Mutating an antibody Fv against the Typhavirus minor tail protein

Target, the minor tail protein from Typhavirus: MTTTATITSKRVKAGVYRVAAADGRAWMVFSYQLDPTVGYGSGTVWQVNGDPNAETYTPDPGFDPAYTKAQALEWLTALVNA

Starting Fv, with the heavy chain (HC) and light chain (LC) each numbered sequentially: VH: QVQLQESGPGLVKPSETLSLTCTVSGGKVALIGRHWGWIRQPPGKGLEWIGSISYSGSTDYNPSLKSRVTISVDTSKNQFSLKMNSMTAADTAVYYCARQYTLVDPETRRLIIGILDYWGQGTLVTVSS VL: QSALTQPPSVSGAPGQRVAISCTGSSANIGAGNAVHWYQQLPRTAPKLLIYGNSNRASGVPDRFSGSQSGTSASLVITGLQPEDEADYFCQSFDSSLNALVFGTGTKVTVL

Computed backbone of the complex, before any changes:
Amino acid sequence: MTTTATITSKRVKAGVYRVAAADGRAWMVFSYQLDPTVGYGSGTVWQVNGDPNAETYTPDPGFDPAYTKAQALEWLTALVNA
Amino acid sequence: QVQLQESGPGLVKPSETLSLTCTVSGGKVALIGRHWGWIRQPPGKGLEWIGSISYSGSTDYNPSLKSRVTISVDTSKNQFSLKMNSMTAADTAVYYCARQYTLVDPETRRLIIGILDYWGQGTLVTVSS
Amino acid sequence: QSALTQPPSVSGAPGQRVAISCTGSSANIGAGNAVHWYQQLPRTAPKLLIYGNSNRASGVPDRFSGSQSGTSASLVITGLQPEDEADYFCQSFDSSLNALVFGTGTKVTVL
């Protein structure tokens, strides 16, 4: 059994990943520790931006911050297979 | 490019329910990971946020309208909808759908909430007596 | 409901600078919630200009800038152009209402 997912994830550094699709699109997936004293959140969230250096034009997908890296990758997998 | 299009009746009788639908371009996954909002504007007046729905079905509503508003999502059709009960002349407005999202400010680590970056063209809804 | 106050109108000649104030409260701008700005050309939908107080949306010229201080924000247009004649709205999140709130709107007239 195979999924239709064709993304690969490489760790750039702690909390920063580059995710690439076979068609040359790529995203940067960042973790941020929210400041519990100044807003509506605490803990770690994961933001996805388009990689401006991708081989294929990759704009920001407009996702909200995800609660886990796995969730962010799940959203990207769905986007790629759409 | 993301595009949004409102559809629904332009005329509603007093006391009846408004039903509008927003169709989102971008294929069958356009709604994943995002929030979707409804905003209205009475003719010649300002903007009022009605509410929003997440891809997972979680809703937030303007407290002043909450008792008569329902927002829903149909992911199979890439659509989200607004129902507003008990319409009156005061509800005559152009109704917009929009993509609504939140970012993390990398410097302050706060959420930047409620960015409305893509809007539909709007649809006028008139409530006639 | 509007929780943010803007002047009803401002005007300037082409090439001049105009500023639009947006006054909120401790529940919204003063709670540290960012301000977004929208331009609405006649008979069109609003268009995002500035988000997160000072970030220009894609394609927005450098002559538009935003800032925030205390419970207020400001949109500045330098080098005013005829096509800038439009309505401008600020918007933030209100923590006490748990709702997005818009400013009252400002008509910019180019003389």
């Amino acid at each position: 059994m195979t999924t239709t997912a064709t993304i690969t994830s490489k760790r750039v550094k702690a909390g920063v990943y580059r995710v690439a699709a076979a068609d040359g699109r790529a995203w940067m997936v960042f973790s941020y520790q929210l400041d519990p004293t100044v807003g509506y959140g605490s803990g770690t969230v994961w933001q996805v931006n388009g990689d401006p250096n991708a081989e294929t034009y990759t704009p920001d997908p407009g996702f909200d911050p995800a609660y886990t890296k796995a969730q962010a990758l799940e959203w990207l997998t769905a986007l790629v297979n759409a | 490019q993301v595009q949004l299009q409102e559809s629904g009746p332009g005329l509603v009788k007093p006391s009846e329910t408004l039903s509008l639908t927003c169709t989102v371009s971008g294929g069958k996954v356009a709604l994943i990971g995002r929030h979707w909002g409804w905003i209205r504007q009475p003719p010649g007046k300002g903007l009022e946020w009605i509410g929003s729905i997440s891809y997972s079905g979680s809703t937030d509503y303007n407290p002043s309208l909450k008792s008569r508003v329902t927002i829903s999502v149909d992911t199979s059709k890439n659509q989200f909808s607004l129902k507003m009960n008990s319409m009156t002349a005061a509800d005559t407005a152009v109704y917009y759908c929009a993509r609504q999202y939140t970012l993390v400010d990398p410097e302050t680590r706060r959420l930047i909430i409620g960015i409305l970056d893509y809007w539909g063209q709007g649809t006028l809804v008139t409530v006639s007596s | 409901q509007s929780a943010l106050t803007q002047p009803p109108s401002v005007s300037g000649a082409p090439g001049q600078r105009v500023a639009i104030s947006c006054t909120g409260s401790s529940a919204n701008i003063g709670a540290g919630n960012a301000v977004h700005w929208y331009q609405q050309l006649p008979r069109t939908a609003p268009k995002l200009l500035i988000y997160g107080n000072s970030n220009r949306a894609s394609g927005v010229p450098d002559r538009f800038s935003g800032s925030q201080s205390g419970t207020s924000a400001s949109l500045v247009i330098t080098g005013l152009q005829p096509e800038d004649e439009a309505d401008y709205f600020c918007q933030s999140f209100d923590s006490s209402l748990n709702a997005l709130v818009f400013g009252t709107g400002t008509k910019v007239t180019v003389l």

All structures and outcomes below are model predictions, and none was measured in an experiment.

1. HC Y101N, in CDR-H3, was predicted to be strongly deleterious. The tyrosine had rested against target G62, and with asparagine in its place the Fv could no longer be positioned reliably on the target. Glycine has no side chain and leaves its backbone open to a broad ring, so asparagine may have been too small to fill that space. The starting design remained the template.

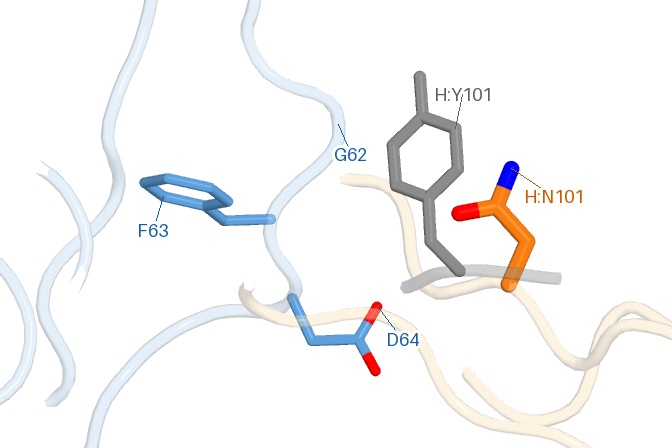
HC Y101N beside target G62, F63 and D64, with the old side chain in gray, the new one in orange and target residues in blue. Throughout, dashed lines are the polar contacts of just the one model drawn; the text goes by what most predictions agree on, which may be fewer bonds.

2. HC Y101F and R109K in CDR-H3, combined with LC S54N in CDR-L2, were predicted to be neutral. Phenylalanine covered target G62 as tyrosine had, suggesting that the hydroxyl was dispensable. HC K109 still leaned on target Y32, although the backbone hydrogen bond to target D35 was gone. LC position 54 made no lasting contact in either form. The template was unchanged.

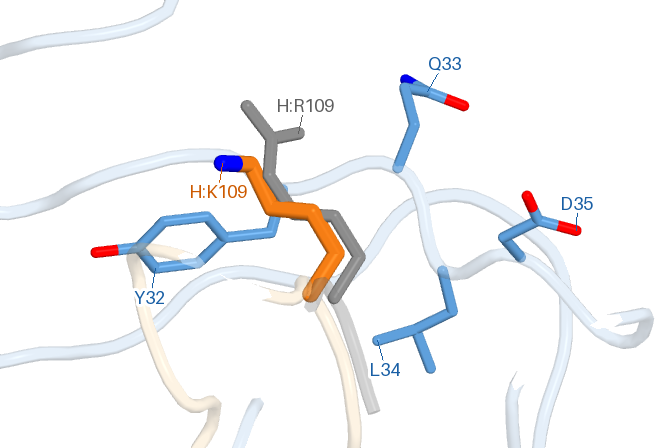
HC R109K with target Y32, Q33, L34 and D35.

3. The CDR-H3 mutation HC L111I was predicted to be very harmful and was dropped. Leucine had nestled against target L34 and Y40, whereas the isoleucine variant had no dependable binding pose. The two side chains are equal in size and similarly hydrophobic, but isoleucine branches closer to the backbone, so this patch probably selected for shape.

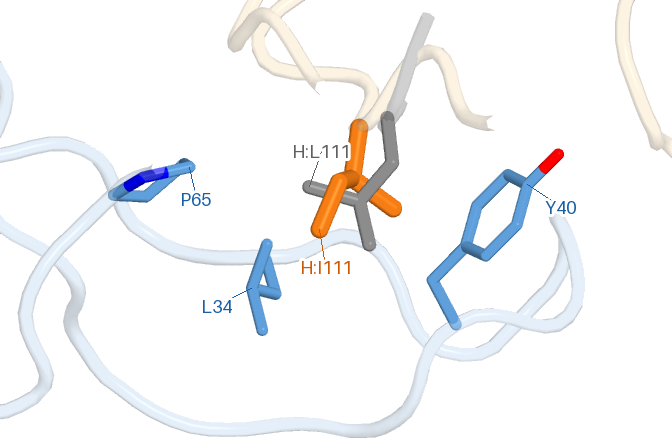
HC L111I near target L34, Y40 and P65.

4. Together, HC Y55F in CDR-H2 and HC L103Y and L111H in CDR-H3 were predicted to be highly deleterious. In the template, HC Y55 lay against target W75, HC L103 grazed target Q47, and HC L111 met target L34 and Y40. The variant could not be placed with confidence and was discarded. A polar histidine on that hydrophobic patch was a plausible cause, given variant 3, but the effects of the mutations could not be separated.

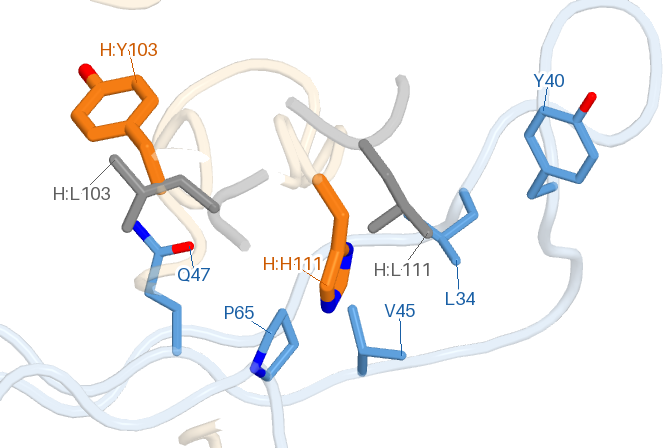
HC L111H and L103Y laid onto the earlier design's pose, with target L34, Y40, V45, Q47 and P65.

5. HC H35R, in CDR-H1, was predicted to be beneficial. The histidine's hydrogen bond to target D64 became a salt bridge. Histidine is mostly uncharged at neutral pH, while arginine carries a full positive charge and can still donate hydrogen bonds, which likely made it a better partner for the carboxylate. This variant became the template.

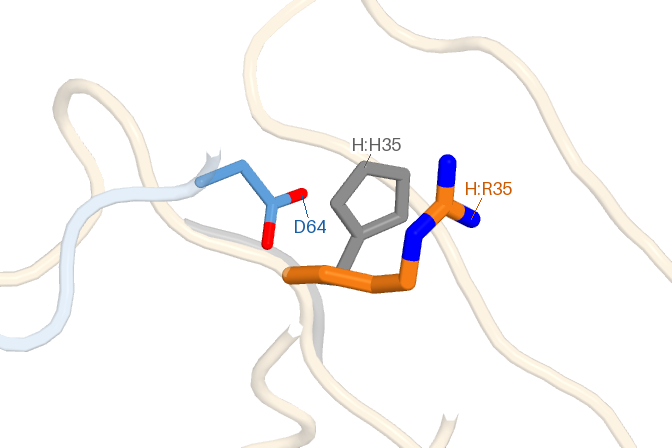
HC H35R and target D64.

6. HC L111A, in CDR-H3, was predicted to be severely harmful. Leucine contacted target L34 in the new template, and cutting it back to a methyl group left no trustworthy pose. Read alongside the isoleucine result, this suggested that the site needed both the reach and the branching pattern of leucine, which was retained.

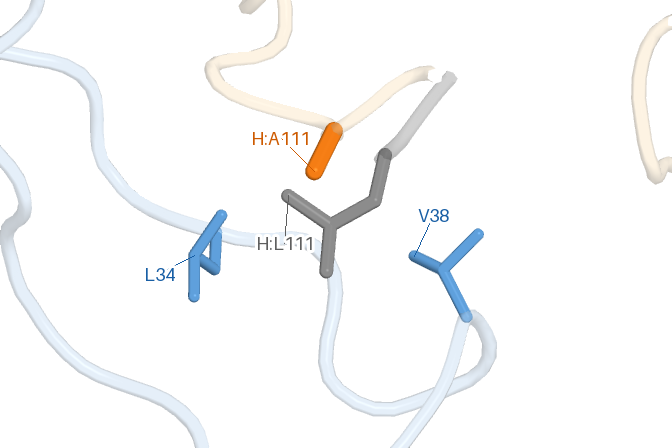
HC L111A laid onto the earlier design's pose, with target L34 and V38.

7. The variant carrying HC Y101R in CDR-H3 was predicted to be helpful. Arginine lay against target G62 just as tyrosine had, so the contacts alone did not explain the gain. Its long side chain may have supplied the coverage that asparagine lacked while bringing positive charge near the acidic target residues D60 and D64. The mutation joined HC H35R in the template.

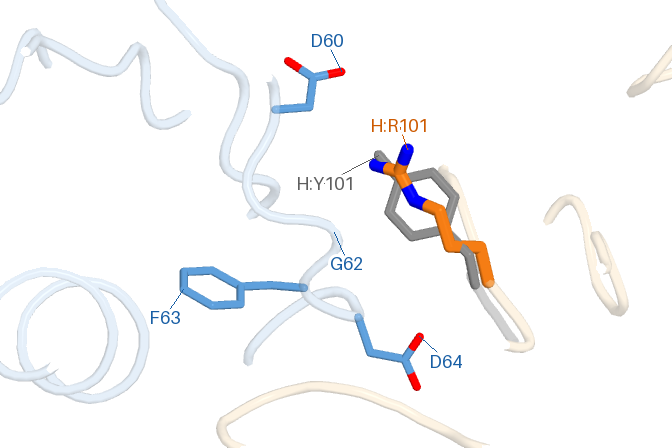
HC Y101R alongside target D60, G62, F63 and D64.

8. HC R35N in CDR-H1, with HC V104F and R110H in CDR-H3, was predicted to be strongly deleterious. HC N35 only brushed target D64, giving up the salt bridge. HC F104 spread across target Y32, L34, V45, Q47 and P65 but lacked valine's backbone hydrogen bond to Q47. HC H110 stayed against target V38 without bonding to its backbone. Elsewhere, HC R101 gained a salt bridge to target D64 and a hydrogen bond to the target G62 backbone, while HC V29 left target A78 and A82 and HC R34 left target G62. The new contacts apparently did not offset the losses, though no individual mutation could be blamed. None was kept.

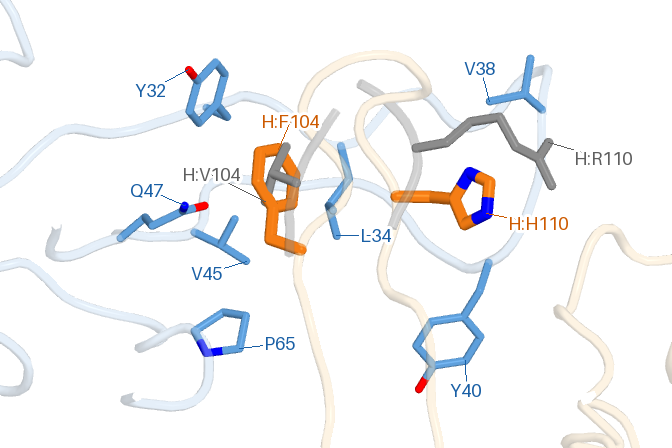
HC V104F and R110H among target Y32, L34, V38, Y40, V45, Q47 and P65.

9. LC N55K, in CDR-L2, was predicted to be harmless. Neither asparagine nor lysine engaged the target consistently, so the added charge presumably sat too far away to matter. The template kept its asparagine.

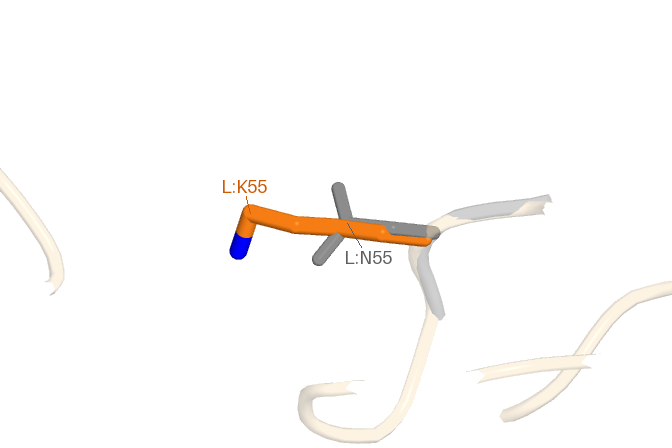
LC N55K, with no target residue close enough to be drawn.

10. In CDR-L3, LC S95T was predicted to be neutral. Threonine preserved the hydroxyl and added a methyl group, but like serine it formed no persistent contact with the target. The mutation was not carried forward.

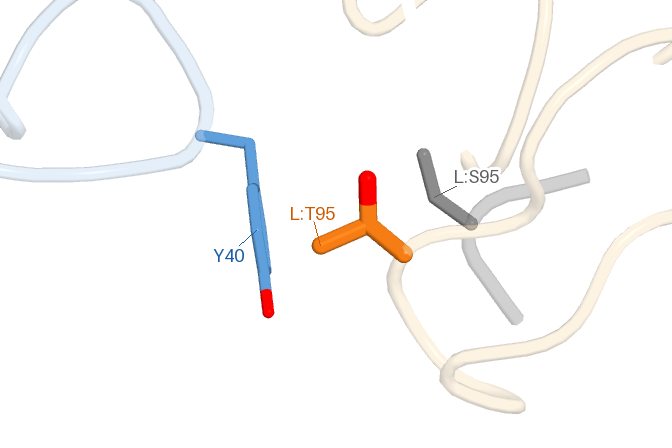
LC S95T and target Y40.

11. HC R109K, this time alone, was predicted to be harmless. Both residues rested on target Y32 from CDR-H3, and either can offer an aromatic ring a long aliphatic stem and a positive tip. As in variant 2, the guanidinium group seemed unnecessary. The template stayed as it was.

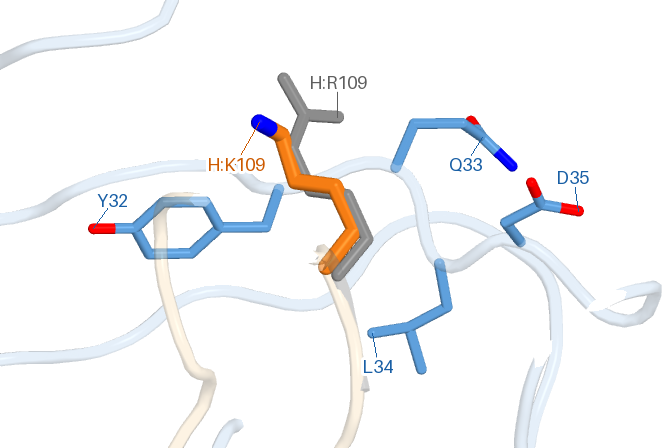
HC R109K next to target Y32, Q33, L34 and D35.

12. A set of CDR-H3 mutations, HC R99K, R109G and I113L, was predicted to be beneficial. HC R99 had only skimmed target P61 and G62 in the template, whereas lysine settled against G62 and hydrogen-bonded to its backbone. HC G109 gave up the packing against target Y32, keeping just a faint touch on target Y32, Q33 and L34. HC L113 sat on target Y40 as isoleucine had. The shorter lysine may have placed its charge better for a backbone carbonyl, but glycine's flexibility or leucine's shape could also have contributed. All three entered the template.

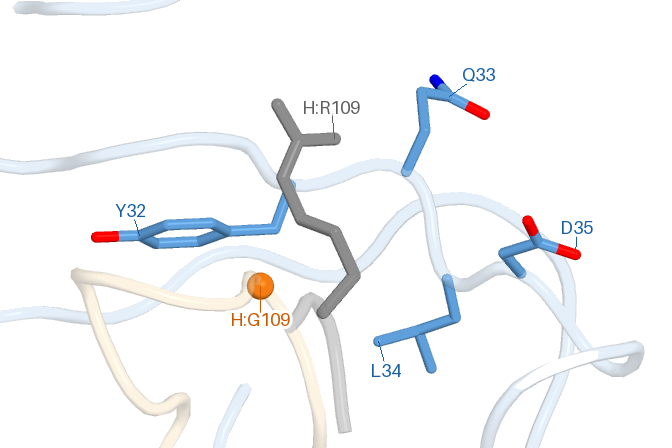
HC R109G with target Y32, Q33, L34 and D35.

13. HC G109D, in CDR-H3, was predicted to be neutral. Aspartate, like glycine, made only glancing contact with target Y32, Q33 and L34. Nearby, HC P106 came to rest on target Y32, and HC V104 lost its contact with target P65. Position 109 had now accommodated positive, negative and absent side chains, suggesting that it contributed little. Glycine stayed in the template.

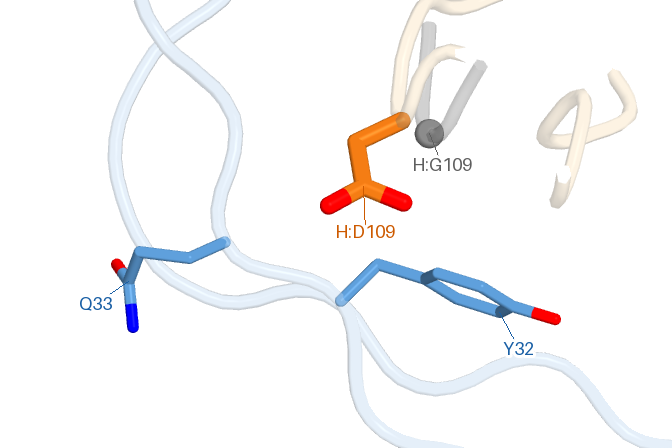
HC G109D beside target Y32 and Q33.

14. The mutation HC L113E, in CDR-H3, was predicted to be harmful. Leucine had packed against target Y40, which glutamate scarcely reached. LC N33 gained a hydrogen bond to that tyrosine, but this evidently did not compensate. Since isoleucine and leucine had both served here, the ring probably favored a hydrophobic neighbor over a carboxylate that is costly to strip of water. Leucine was kept.

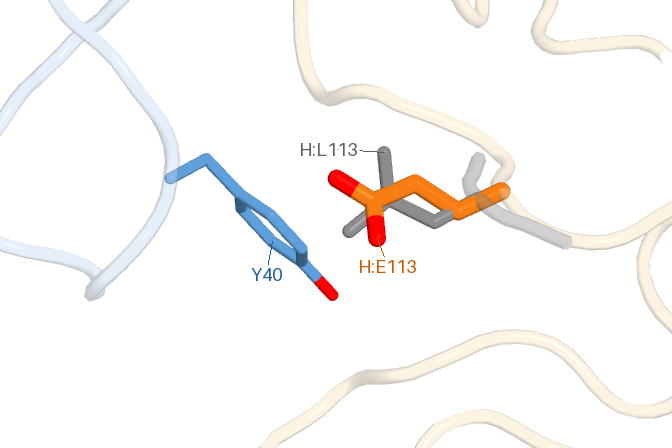
HC L113E and target Y40.

15. HC V104S, in CDR-H3, was predicted to be highly deleterious and was not adopted. Valine had fitted against target Y32, Q47 and P65, with a hydrogen bond from its backbone to Q47. Serine retained only the Y32 contact, and the pose shifted. HC R110 lost its hydrogen bond to the target V38 backbone, and LC F93 came away from target Y40. Valine's compact nonpolar side chain may therefore have anchored the loop in a way that a smaller, polar one could not.

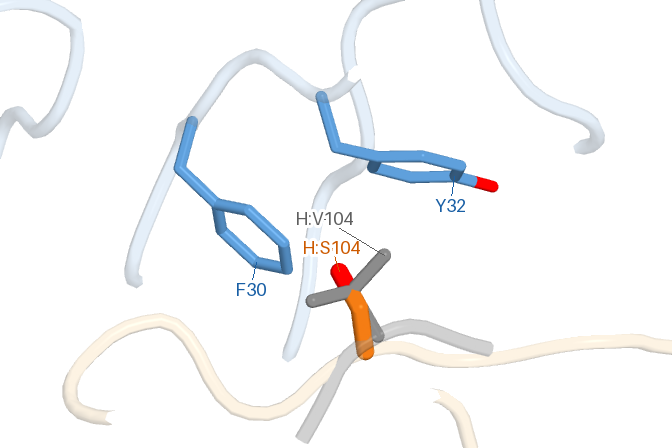
HC V104S with target F30 and Y32, the old binder laid onto the new pose.

16. In combination, the CDR-H3 mutations HC K99H, T102L and L111F were predicted to be very harmful. The Fv took up a different pose. HC H99 hydrogen-bonded to target D64, where lysine had bonded to target G62. HC L102 contacted target Y32, Y40 and P65 but lacked the bond that the threonine's backbone had made to target D64. HC F111 lay on target Y32 and D35, away from leucine's site on L34 and Y40. The added bulk may have prevented the loop from seating as before, although no mutation was tested alone. The template was retained.

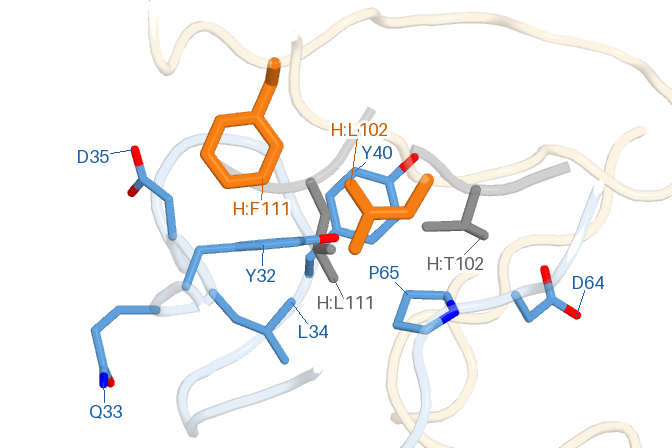
HC T102L and L111F among target Y32, L34, D35, Y40, D64 and P65.

17. HC R101K, in CDR-H3, was predicted to be harmless. Lysine gave up arginine's packing on target G62 and lightly touched target D64, so the G62 contact did not appear essential here. A long, positive side chain near this acidic loop may have been sufficient. Arginine remained in the template.

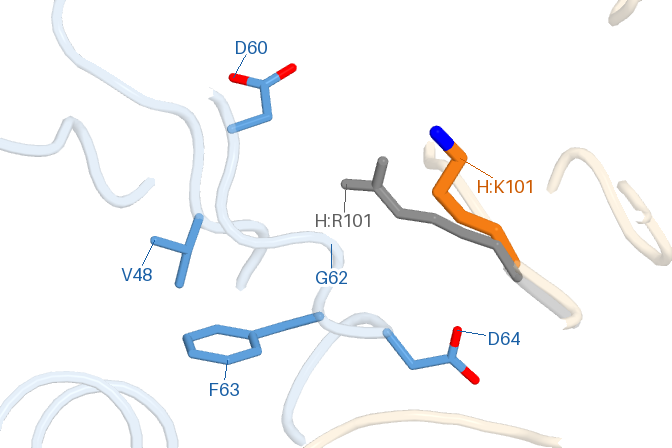
HC R101K near target V48, D60, G62, F63 and D64.

18. The CDR-H1 mutation HC I32L was predicted to be neutral. Leucine maintained the contact with W75 on the target helix and also reached target F63, while HC Y55 picked up target Y67. The extra packing brought no evident advantage, and this aromatic surface seemed to accept either isomer. The mutation was not taken forward.

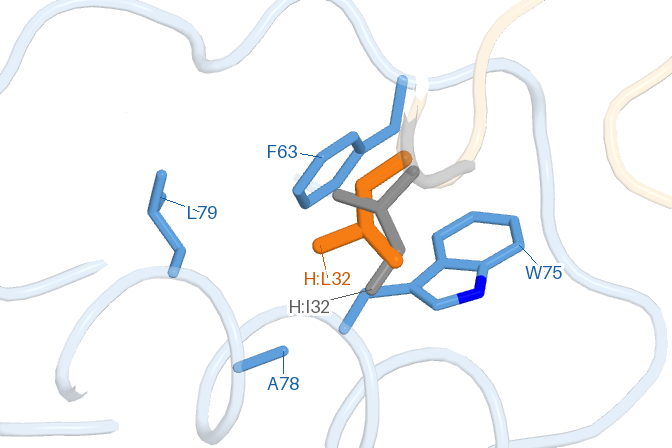
HC I32L with target F63, W75, A78 and L79.

The best design overall was variant 12, which carried HC H35R, R99K, Y101R, R109G and I113L. It was predicted to be far better than the starting Fv, and its interface was modelled with confidence.

Final sequence: VH: QVQLQESGPGLVKPSETLSLTCTVSGGKVALIGRRWGWIRQPPGKGLEWIGSISYSGSTDYNPSLKSRVTISVDTSKNQFSLKMNSMTAADTAVYYCAKQRTLVDPETGRLILGILDYWGQGTLVTVSS VL: QSALTQPPSVSGAPGQRVAISCTGSSANIGAGNAVHWYQQLPRTAPKLLIYGNSNRASGVPDRFSGSQSGTSASLVITGLQPEDEADYFCQSFDSSLNALVFGTGTKVTVL

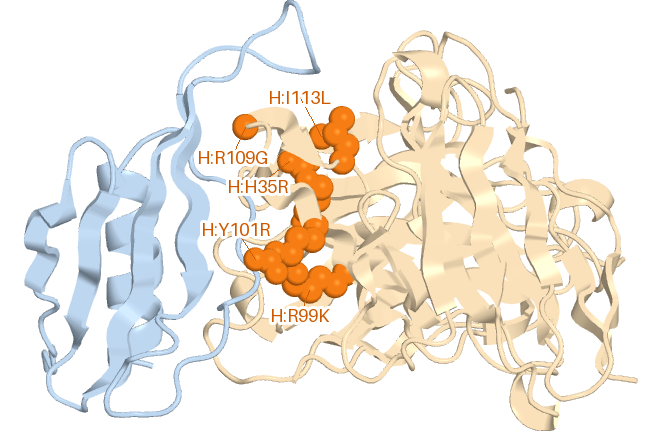
The whole final complex, with the target in pale blue, the binder in pale orange and the side chains that differ from the start as orange spheres.

The predictions favored positive side chains facing the target loop from D60 to D64. Arginine at HC 35 paired with target D64, and arginine or lysine suited HC 101. Lysine at HC 99 bonded to the target G62 backbone, although its benefit was seen only in combination. HC G33, R34 and T102 held the same loop through hydrogen bonds involving backbone atoms.

Around that polar center, the predictions favored closely fitting hydrophobic residues: valine at HC 104 against target Y32, Q47 and P65, leucine at HC 111 against target L34 and Y40, and leucine or isoleucine at HC 113, which shared target Y40 with LC F93. HC V29, HC Y55 and isoleucine or leucine at HC 32 covered the target helix from W75 to A82. HC 109 and LC 54, 55 and 95 tolerated the changes tried.

The models argued against asparagine at HC 101, serine at HC 104, glutamate at HC 113 and replacing HC L111, even with isoleucine. They also disfavored the combinations that put bulkier residues at HC 102 to 104, including those that added packing at the expense of existing hydrogen bonds.